# Mutating a nanobody against a Dyadobacter EthD domain-containing protein

The target is an EthD domain-containing protein from Dyadobacter.

Target sequence: MFKITVIYPRTAEDDFNIGYYIDSHTPMIKELLGPYGLVKVDVEVGIAGAAPGSEPPYELICGIYFNDLVSLQTGMDAQGPTLIADVPNFTSVIPTMQISRVE

Starting nanobody, numbered sequentially rather than by an antibody scheme: DVQLVESGGGLVQAGGSLRLSCAASGFTFSKSPLYWGRQAPGKGREWVSGIYADGGSTAYASSVKGRFTISRDNAKNTLYLQMNNLKPEDTALYYCAKYEFKPGFRFYWGQGTQVTVSS

The predicted pose of the binder on its target:
């Protein structure tokens, strides 16, 4: 199992549109990557940091899962640019992204 | 090699307009989504706008929606940003960008064009 983690850091200047992410961007991920062997998409909305009363360091964390690395690479090569083009609709933040093997 | 060269920046009064251009080469322009980003002094880079390869679908940061218009001319391999009703907070280095997945995650950036909005 392989995963792309997409992390949107919280900033004072940004107004992250969580509603758009859930209602529009997440369905777009599923539609565009589904033909490439997408397994699932996890959406994590930040609610708190580790320190008491602290704000979350990340507004939203998305996990995008594939069974094998080749499927992940093929899907992201084909559809990744289009998915990134949608990001301004919900945030001005440039996401941090990582590919991981899920043990 | 991917090359992105921005132009059209300058000094403008608040409420004014500018049109930015980005000349692109080294890839199939008509098949590539493209982006405008900006970086204000002492701040990180942020997205401004994105445009899909077909030119029909666009995206805008909430801070610029209704004031900025992204467009592309696939015959000239050129990306545009029309900026209207400029505000002092729009002062930044503006750059065009291209995203590629291989190898790994890669953004190609231009060197940028400075936009300075005086109050």
């Amino acid at each position: 199992m392989f995963k792309i983690t997409v992390i949107y850091p919280r900033t004072a200047e940004d107004d992250f549109n969580i509603g758009y992410y859930i209602d529009s961007h997440t369905p777009m991920i599923k539609e565009l990557l589904g033909p490439y062997g997408l397994v699932k998409v996890d959406v994590e909305v930040g609610i708190a940091g580790a320190a008491p009363g602290s704000e979350p360091p990340y507004e939203l964390i998305c996990g995008i899962y594939f069974n094998d690395l080749v499927s992940l690479q093929t899907g992201m090569d084909a559809q990744g640019p289009t998915l990134i083009a949608d990001v301004p609709n919900f945030t001005s933040v440039i996401p941090t992204m990582q590919i991981s093997r899920v043990e | 090699d991917v090359q992105l060269v921005e132009s059209g920046g300058g000094l403008v009064q608040a409420g004014g307009s500018l049109r930015l251009s980005c000349a692109a080469s080294g890839f199939t322009f008509s098949k590539s989504p493209l982006y405008w980003g900006r970086q204000a002094p002492g701040k990180g880079r942020e997205w401004v706008s994105g445009i899909y390869a077909d030119g029909g679908s666009t995206a805008y940061a909430s801070s610029v929606k209704g004031r900025f218009t992204i467009s592309r001319d696939n015959a000239k391999n050129t990306l545009y940003l029309q900026m209207n009703n400029l505000k002092p907070e729009d002062t930044a280095l503006y750059y065009c960008a291209k995203y590629e997945f291989k190898p790994g995650f890669r953004f190609y950036w231009g060197q940028g064009t400075q936009v300075t909005v005086s109050s």

Every structure and binding outcome here is a prediction from a modeled interface, not a measurement.

## Y52H

When Y52H is applied, binding to the target should weaken. The binder's Tyr52, in CDR2, lies against Met28 and Ala85 of the target, whereas the histidine mutant cannot be placed reliably. The smaller, more polar ring probably covers this nonpolar patch less well. The starting design remains the parent sequence.

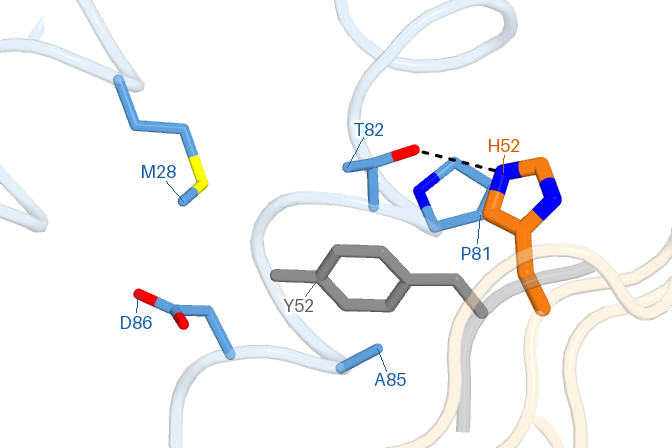
Y52H, with the old side chain in gray, the new one in orange, and target residues Met28, Pro81, Thr82, Ala85 and Asp86 in blue. The close-ups each come from a single predicted structure, whose polar contacts are dashed; the description keeps to bonds found in a majority of the models.

## P33V

The P33V mutant is predicted to be a worse binder than the parent sequence. Pro33 in CDR1 rests on the target's Pro81, and with valine there is no dependable model of the complex. Proline may supply both a compact contact and a useful restraint on the loop, and it stays.

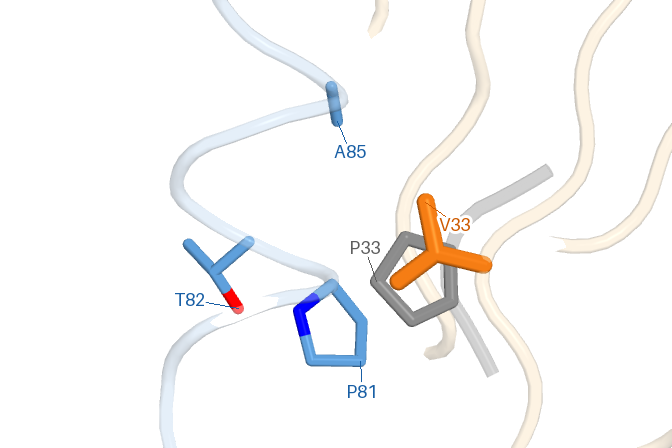
P33V beside target residues Pro81, Thr82 and Ala85.

## Y99F

The expected outcome of Y99F is a more stable complex. Tyr99 in CDR3 contacts the target's Gly80, Pro81, Ile84 and Met97. Phenylalanine keeps all but Met97 in this model, and the binder's Pro33 also picks up target Thr82. The site is largely nonpolar, so removing the hydroxyl plausibly saves the cost of stripping water from it. Y99F is carried forward.

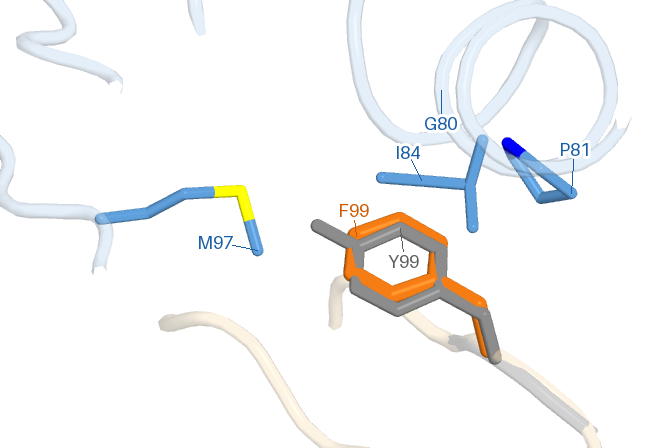
Y99F among target residues Gly80, Pro81, Ile84 and Met97.

## I51M

Modeling I51M suggests much poorer binding. Ile51 in CDR2 only grazes the target's Ala85, yet the methionine mutant has no well-defined binding mode. So slight a contact does not explain the loss, though the branched isoleucine may support the shape of CDR2 from within. The mutation is dropped.

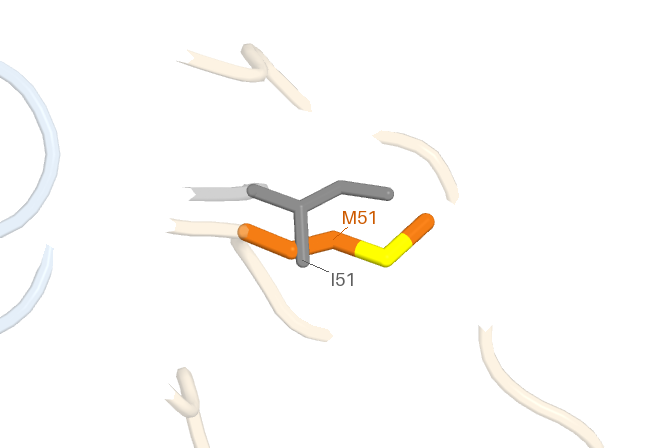
I51M, with no target residue near enough to be drawn.

## Y52E

With Y52E, predicted binding drops sharply. In the current parent sequence, Tyr52 covers the target's Met28, Thr82 and Ala85, while glutamate leaves the binder's placement uncertain. As with histidine, the broad tyrosine ring is gone, and a negative charge near target Asp86 may add to the penalty. Tyr52 is retained.

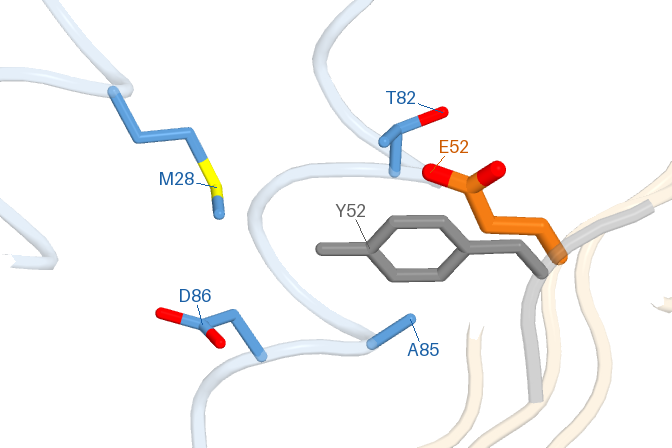
Y52E near target residues Met28, Thr82, Ala85 and Asp86.

## S57T

With S57T in place, the interaction with the target should strengthen. Neither serine nor threonine at this CDR2 position makes a persistent contact, and the one change elsewhere is that the binder's Tyr52 leaves target Met28. The contacts do not account for the gain. S57T joins Y99F in the parent sequence.

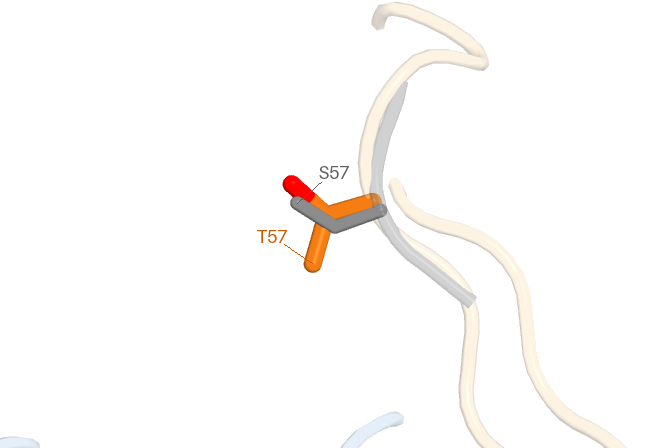
S57T, with no target residue within drawing range.

## F99W

The F99W mutant is expected to bind far less well than the parent sequence. In the model of that sequence, Phe99 sits against the target's Gly80, Pro81 and Ile84 and now reaches Met97 too. Tryptophan yields no trustworthy complex, probably because the indole is too large for a space that accepts a single ring. Phe99 stays.

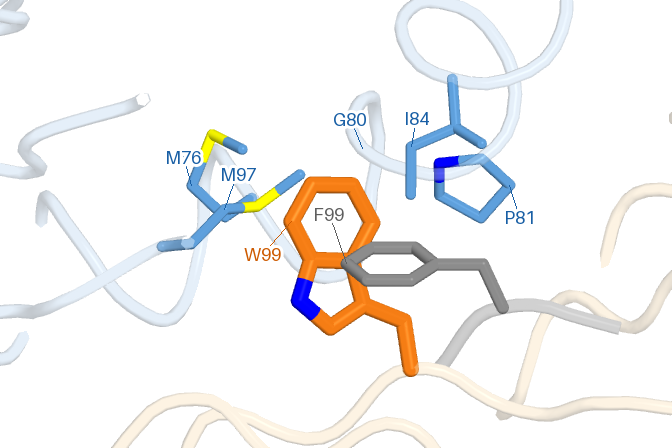
F99W among target residues Met76, Gly80, Pro81, Ile84 and Met97.

## Y35W

Y35W is predicted to destabilize the complex. Tyr35 in CDR1 lies on the target's Ile84 and Ala85 and hydrogen-bonds to the backbone of Pro81. Tryptophan keeps the packing, adds target Pro88 and moves the hydrogen bond to the backbone of Ile84, while the binder's Tyr52 gains target Asp86. These contacts show no obvious defect, but the larger ring may crowd the helical surface. The mutation is not kept.

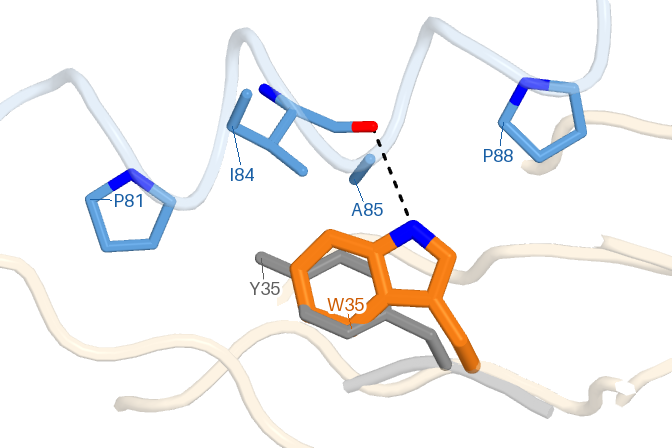
Y35W against target residues Pro81, Ile84, Ala85 and Pro88.

## A59Y

The calculation for A59Y points to much poorer binding. Ala59 in CDR2 tucks against the target's Asp86, Pro88 and Asn89, and the tyrosine mutant finds no convincing fit. A site this close around a methyl group likely has no room for a phenol ring, so the parent sequence keeps alanine.

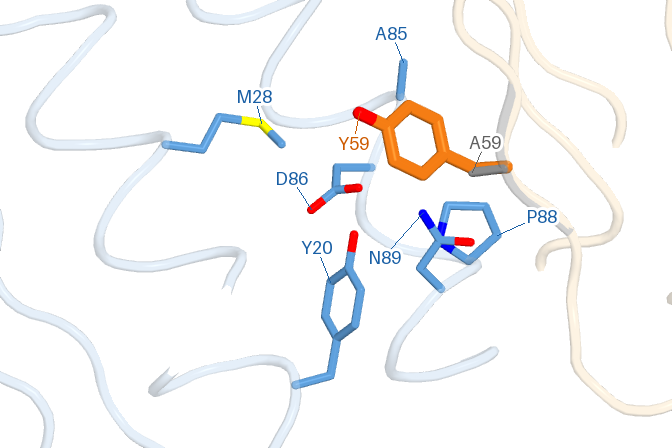
A59Y laid onto the earlier design's pose, near target residues including Asp86, Pro88 and Asn89.

## F99Y

Computed binding falls with the reversion F99Y. Tyrosine still meets the target's Gly80, Pro81 and Ile84 but lacks the Met97 contact of Phe99. Since phenylalanine was also favored earlier, when only tyrosine reached Met97, that contact is unlikely to decide the matter. A poorly accommodated hydroxyl fits both comparisons, and Phe99 remains.

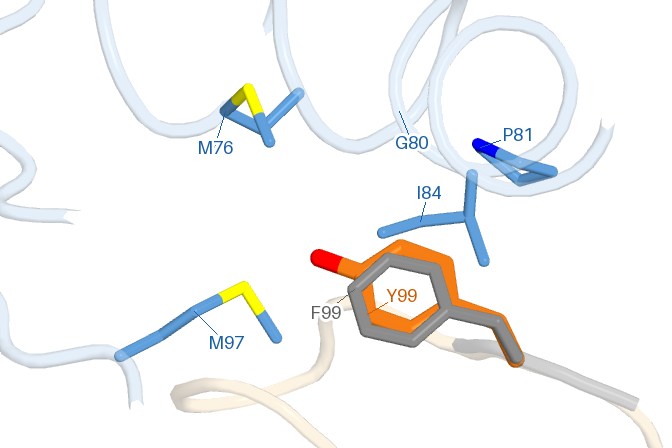
F99Y with target residues Met76, Gly80, Pro81, Ile84 and Met97.

## F101L

When F101L is introduced, binding should weaken greatly. Phe101 in CDR3 spans the target's helical Gln73, Met76 and Asp77 and the strand residue Ile99. With leucine, the binder has no reliable position on the target. Hydrophobicity alone seems insufficient here, and the reach and flat face of the ring probably matter. Phe101 is kept.

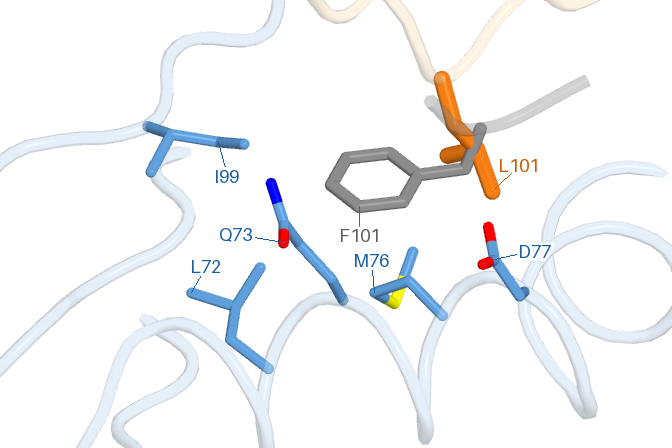
F101L beside target residues Leu72, Gln73, Met76, Asp77 and Ile99.

## P33L

The P33L mutant is modeled as a far worse binder than the parent sequence. Pro33 now touches both Pro81 and Thr82 of the target, and leucine, like valine before it, gives no credible complex. A larger aliphatic side chain apparently cannot replace proline's shape or its hold on the backbone. The mutation is discarded.

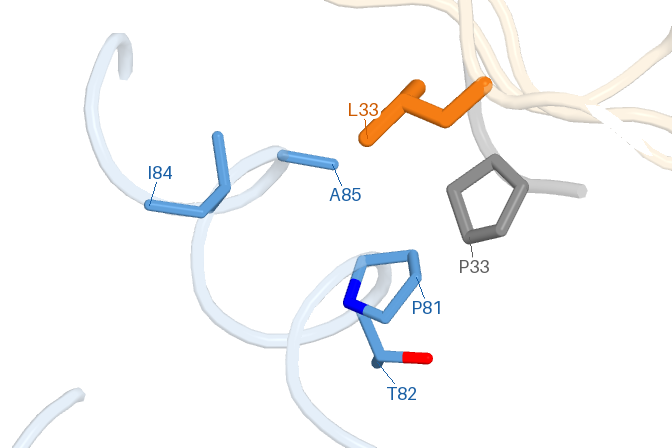
P33L near target residues Pro81, Thr82, Ile84 and Ala85.

## Y35I

The predicted effect of Y35I is to stabilize the complex. Isoleucine gives up the hydrogen bond to the backbone of target Pro81 but preserves the packing with Ile84 and Ala85, so that bond appears dispensable. Taken with the tryptophan result, this suggests that a compact nonpolar group suits the spot better than a large aromatic one. The parent sequence now carries Y35I, S57T and Y99F.

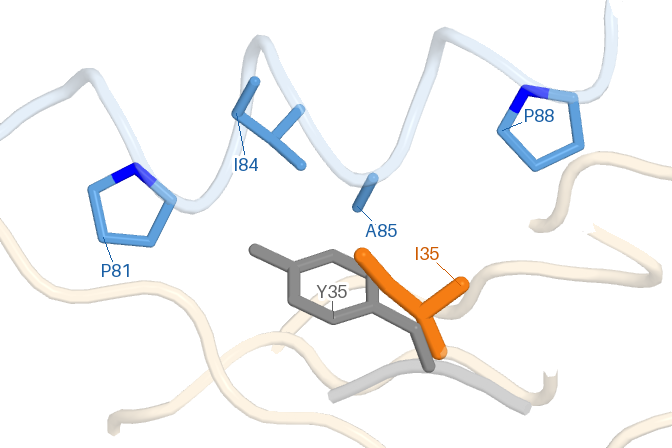
Y35I against target residues Pro81, Ile84, Ala85 and Pro88.

## T57S

Modeling the reversion T57S suggests roughly unchanged binding. Again, neither residue engages the target consistently. Threonine's earlier advantage may depend on the surrounding sequence or reflect variation between predictions, so it makes a weak basis for a rule. Thr57 stays in the parent sequence.

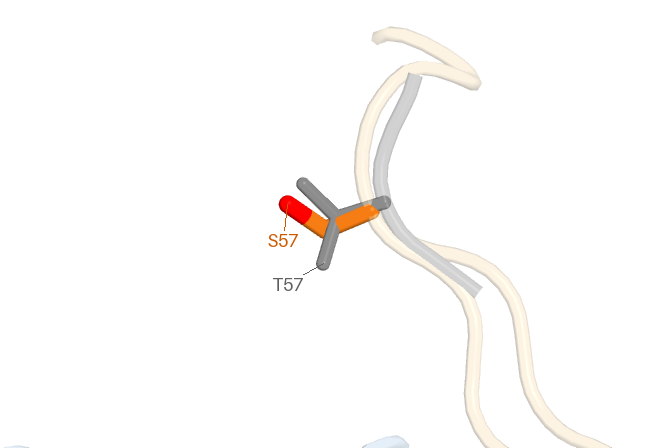
T57S, with no target residue close enough to show.

## Y52K

Given Y52K, predicted binding drops. Tyr52 contacts the target's Thr82 and Ala85 in the parent sequence, and lysine holds on to Thr82 alone, forming no salt bridge with nearby target Asp86. Histidine, glutamate and lysine all fall short, which argues that tyrosine's broad ring is more useful here than either charge. The mutation is left behind.

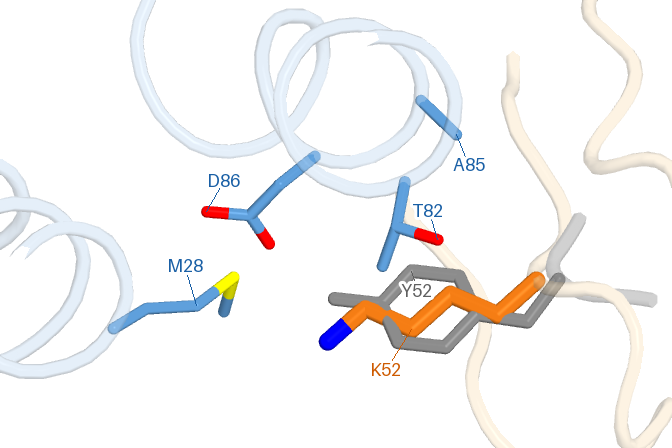
Y52K near target residues Met28, Thr82, Ala85 and Asp86.

## P33V with Y35I, S57T and Y99F

When P33V is applied to the current parent sequence, binding should weaken markedly. This time the model can be interpreted: valine keeps target Pro81 but trades Thr82 for Ala85. The binder's Tyr52 gains a hydrogen bond to the backbone of target Thr82, while its Ala59 loses target Asn89. Changes that far away suggest that the binder sits differently without proline. Pro33 is retained.

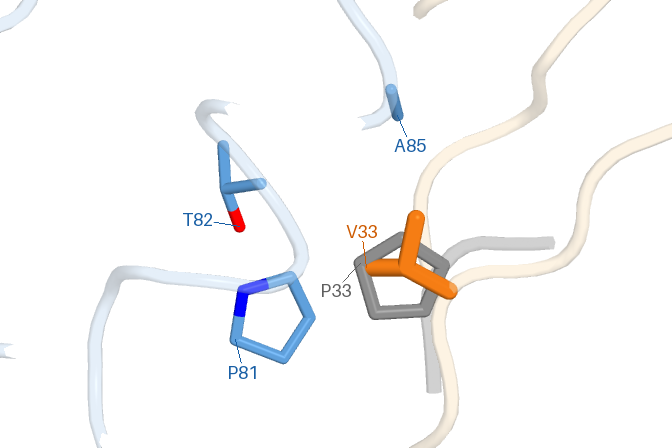
P33V alongside target residues Pro81, Thr82 and Ala85.

## P103G

The P103G mutant is predicted to bind better than the parent sequence. Pro103 in CDR3 has no lasting contact with the target, and glycine merely brushes its Gln73. That seems too little to explain the gain, but a freer backbone may let the binder's neighboring Phe101 and Phe105 settle more comfortably. P103G is carried forward.

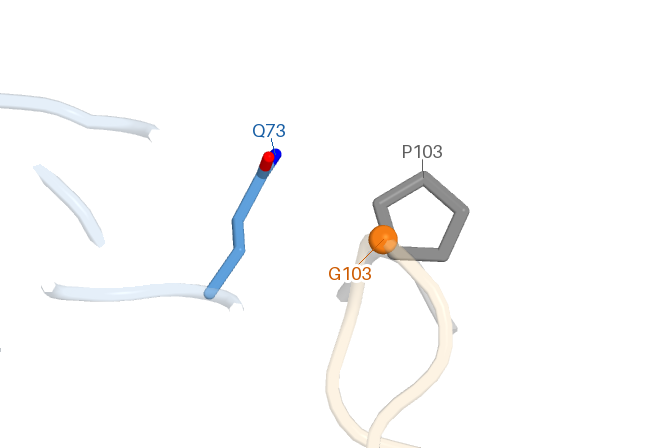
P103G beside target residue Gln73.

## G50R

The computed outcome of G50R is a strongly destabilized complex. Gly50 in CDR2 makes only glancing contact with the target's Ala85 and Pro88, and no reliable arrangement emerges with arginine. The absence of a side chain may be what lets the target approach so closely. Glycine stays.

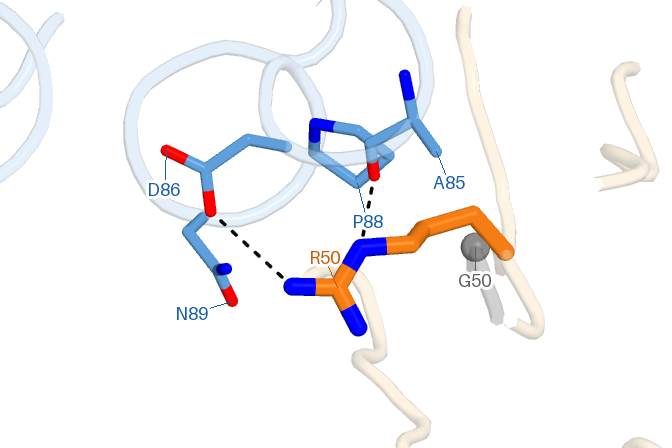
G50R near target residues Ala85, Asp86, Pro88 and Asn89.

## G50L

The calculation for G50L indicates much poorer binding. Where Gly50 lightly meets the target's Ala85 and Pro88, leucine leaves the complex ill-defined. A charged and a nonpolar replacement fare similarly, so bulk is the likelier cause. The parent sequence is unchanged.

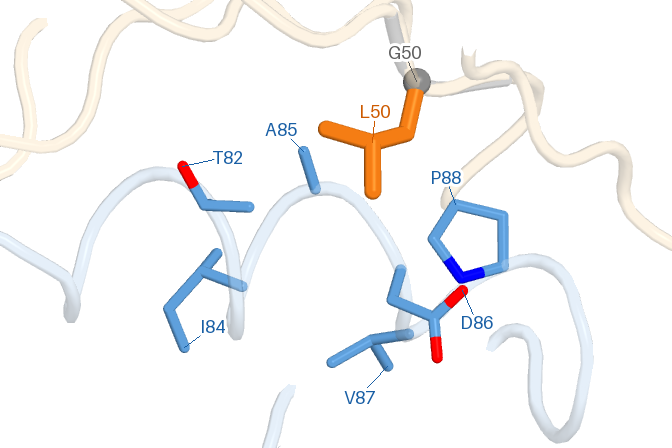
G50L laid onto the earlier design's pose, near target residues including Ile84, Ala85 and Pro88.

## The design with Y35I, S57T, Y99F and P103G

The best design overall carries these four mutations. It is predicted to bind far better than the starting nanobody, and its interface is modeled with confidence.

Final sequence: DVQLVESGGGLVQAGGSLRLSCAASGFTFSKSPLIWGRQAPGKGREWVSGIYADGGTTAYASSVKGRFTISRDNAKNTLYLQMNNLKPEDTALYYCAKFEFKGGFRFYWGQGTQVTVSS

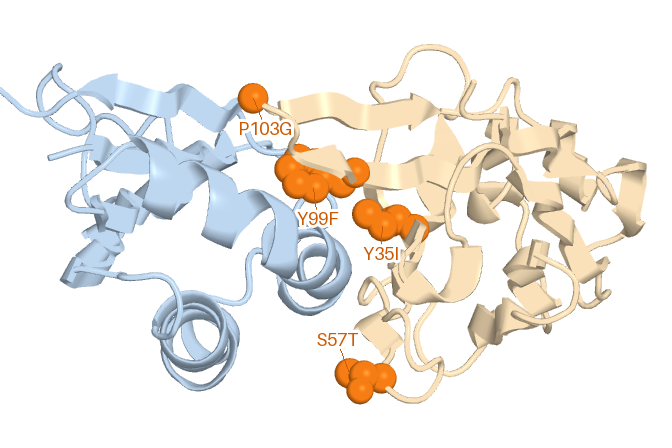
The final complex, with the target in pale blue, the binder in pale orange, and the side chains that differ from the start as orange spheres.

## What this target wants from a binder

The predictions favor closely fitted, mostly nonpolar side chains along the target's helical stretch from Gly80 to Asn89. On the binder, that means proline at 33, a compact hydrophobe such as isoleucine at 35, and phenylalanine rather than tyrosine or tryptophan at 99. Tyrosine is preferred at 52, where in the final model it covers target Met28, Thr82, Ala85 and Asp86 and hydrogen-bonds to Asp86. Binder positions 50 and 59 do best as glycine and alanine.

In CDR3, the models favor phenylalanine at 101, bridging the target's helix around Met76 and its strand at Ile99, with glycine rather than proline at 103. The binder's Phe105 lies on target Ile4 and Met97 to Ile99, and its Phe107 on target Ile84 and Met97. In the framework, Trp47 covers target Val87, Pro88, Ser92 and Ile94 and hydrogen-bonds to the backbone of that loop, while Arg45 and Trp109 also meet target Ile94. The binder's Tyr60 backbone bonds to target Asn89, and its Lys43 forms a salt bridge with target Glu13. Phe105, Phe107 and the framework were never mutated, so their importance is inferred from contacts alone.

The predictions argue against added bulk at binder positions 35, 50, 59 and 99, histidine or a charge at 52, and aliphatic replacements for Pro33 or Phe101. They also favor keeping Ile51, despite its minimal contact. Overall, they reward a side chain that matches the available space more than one that simply adds surface or a hydrogen bond.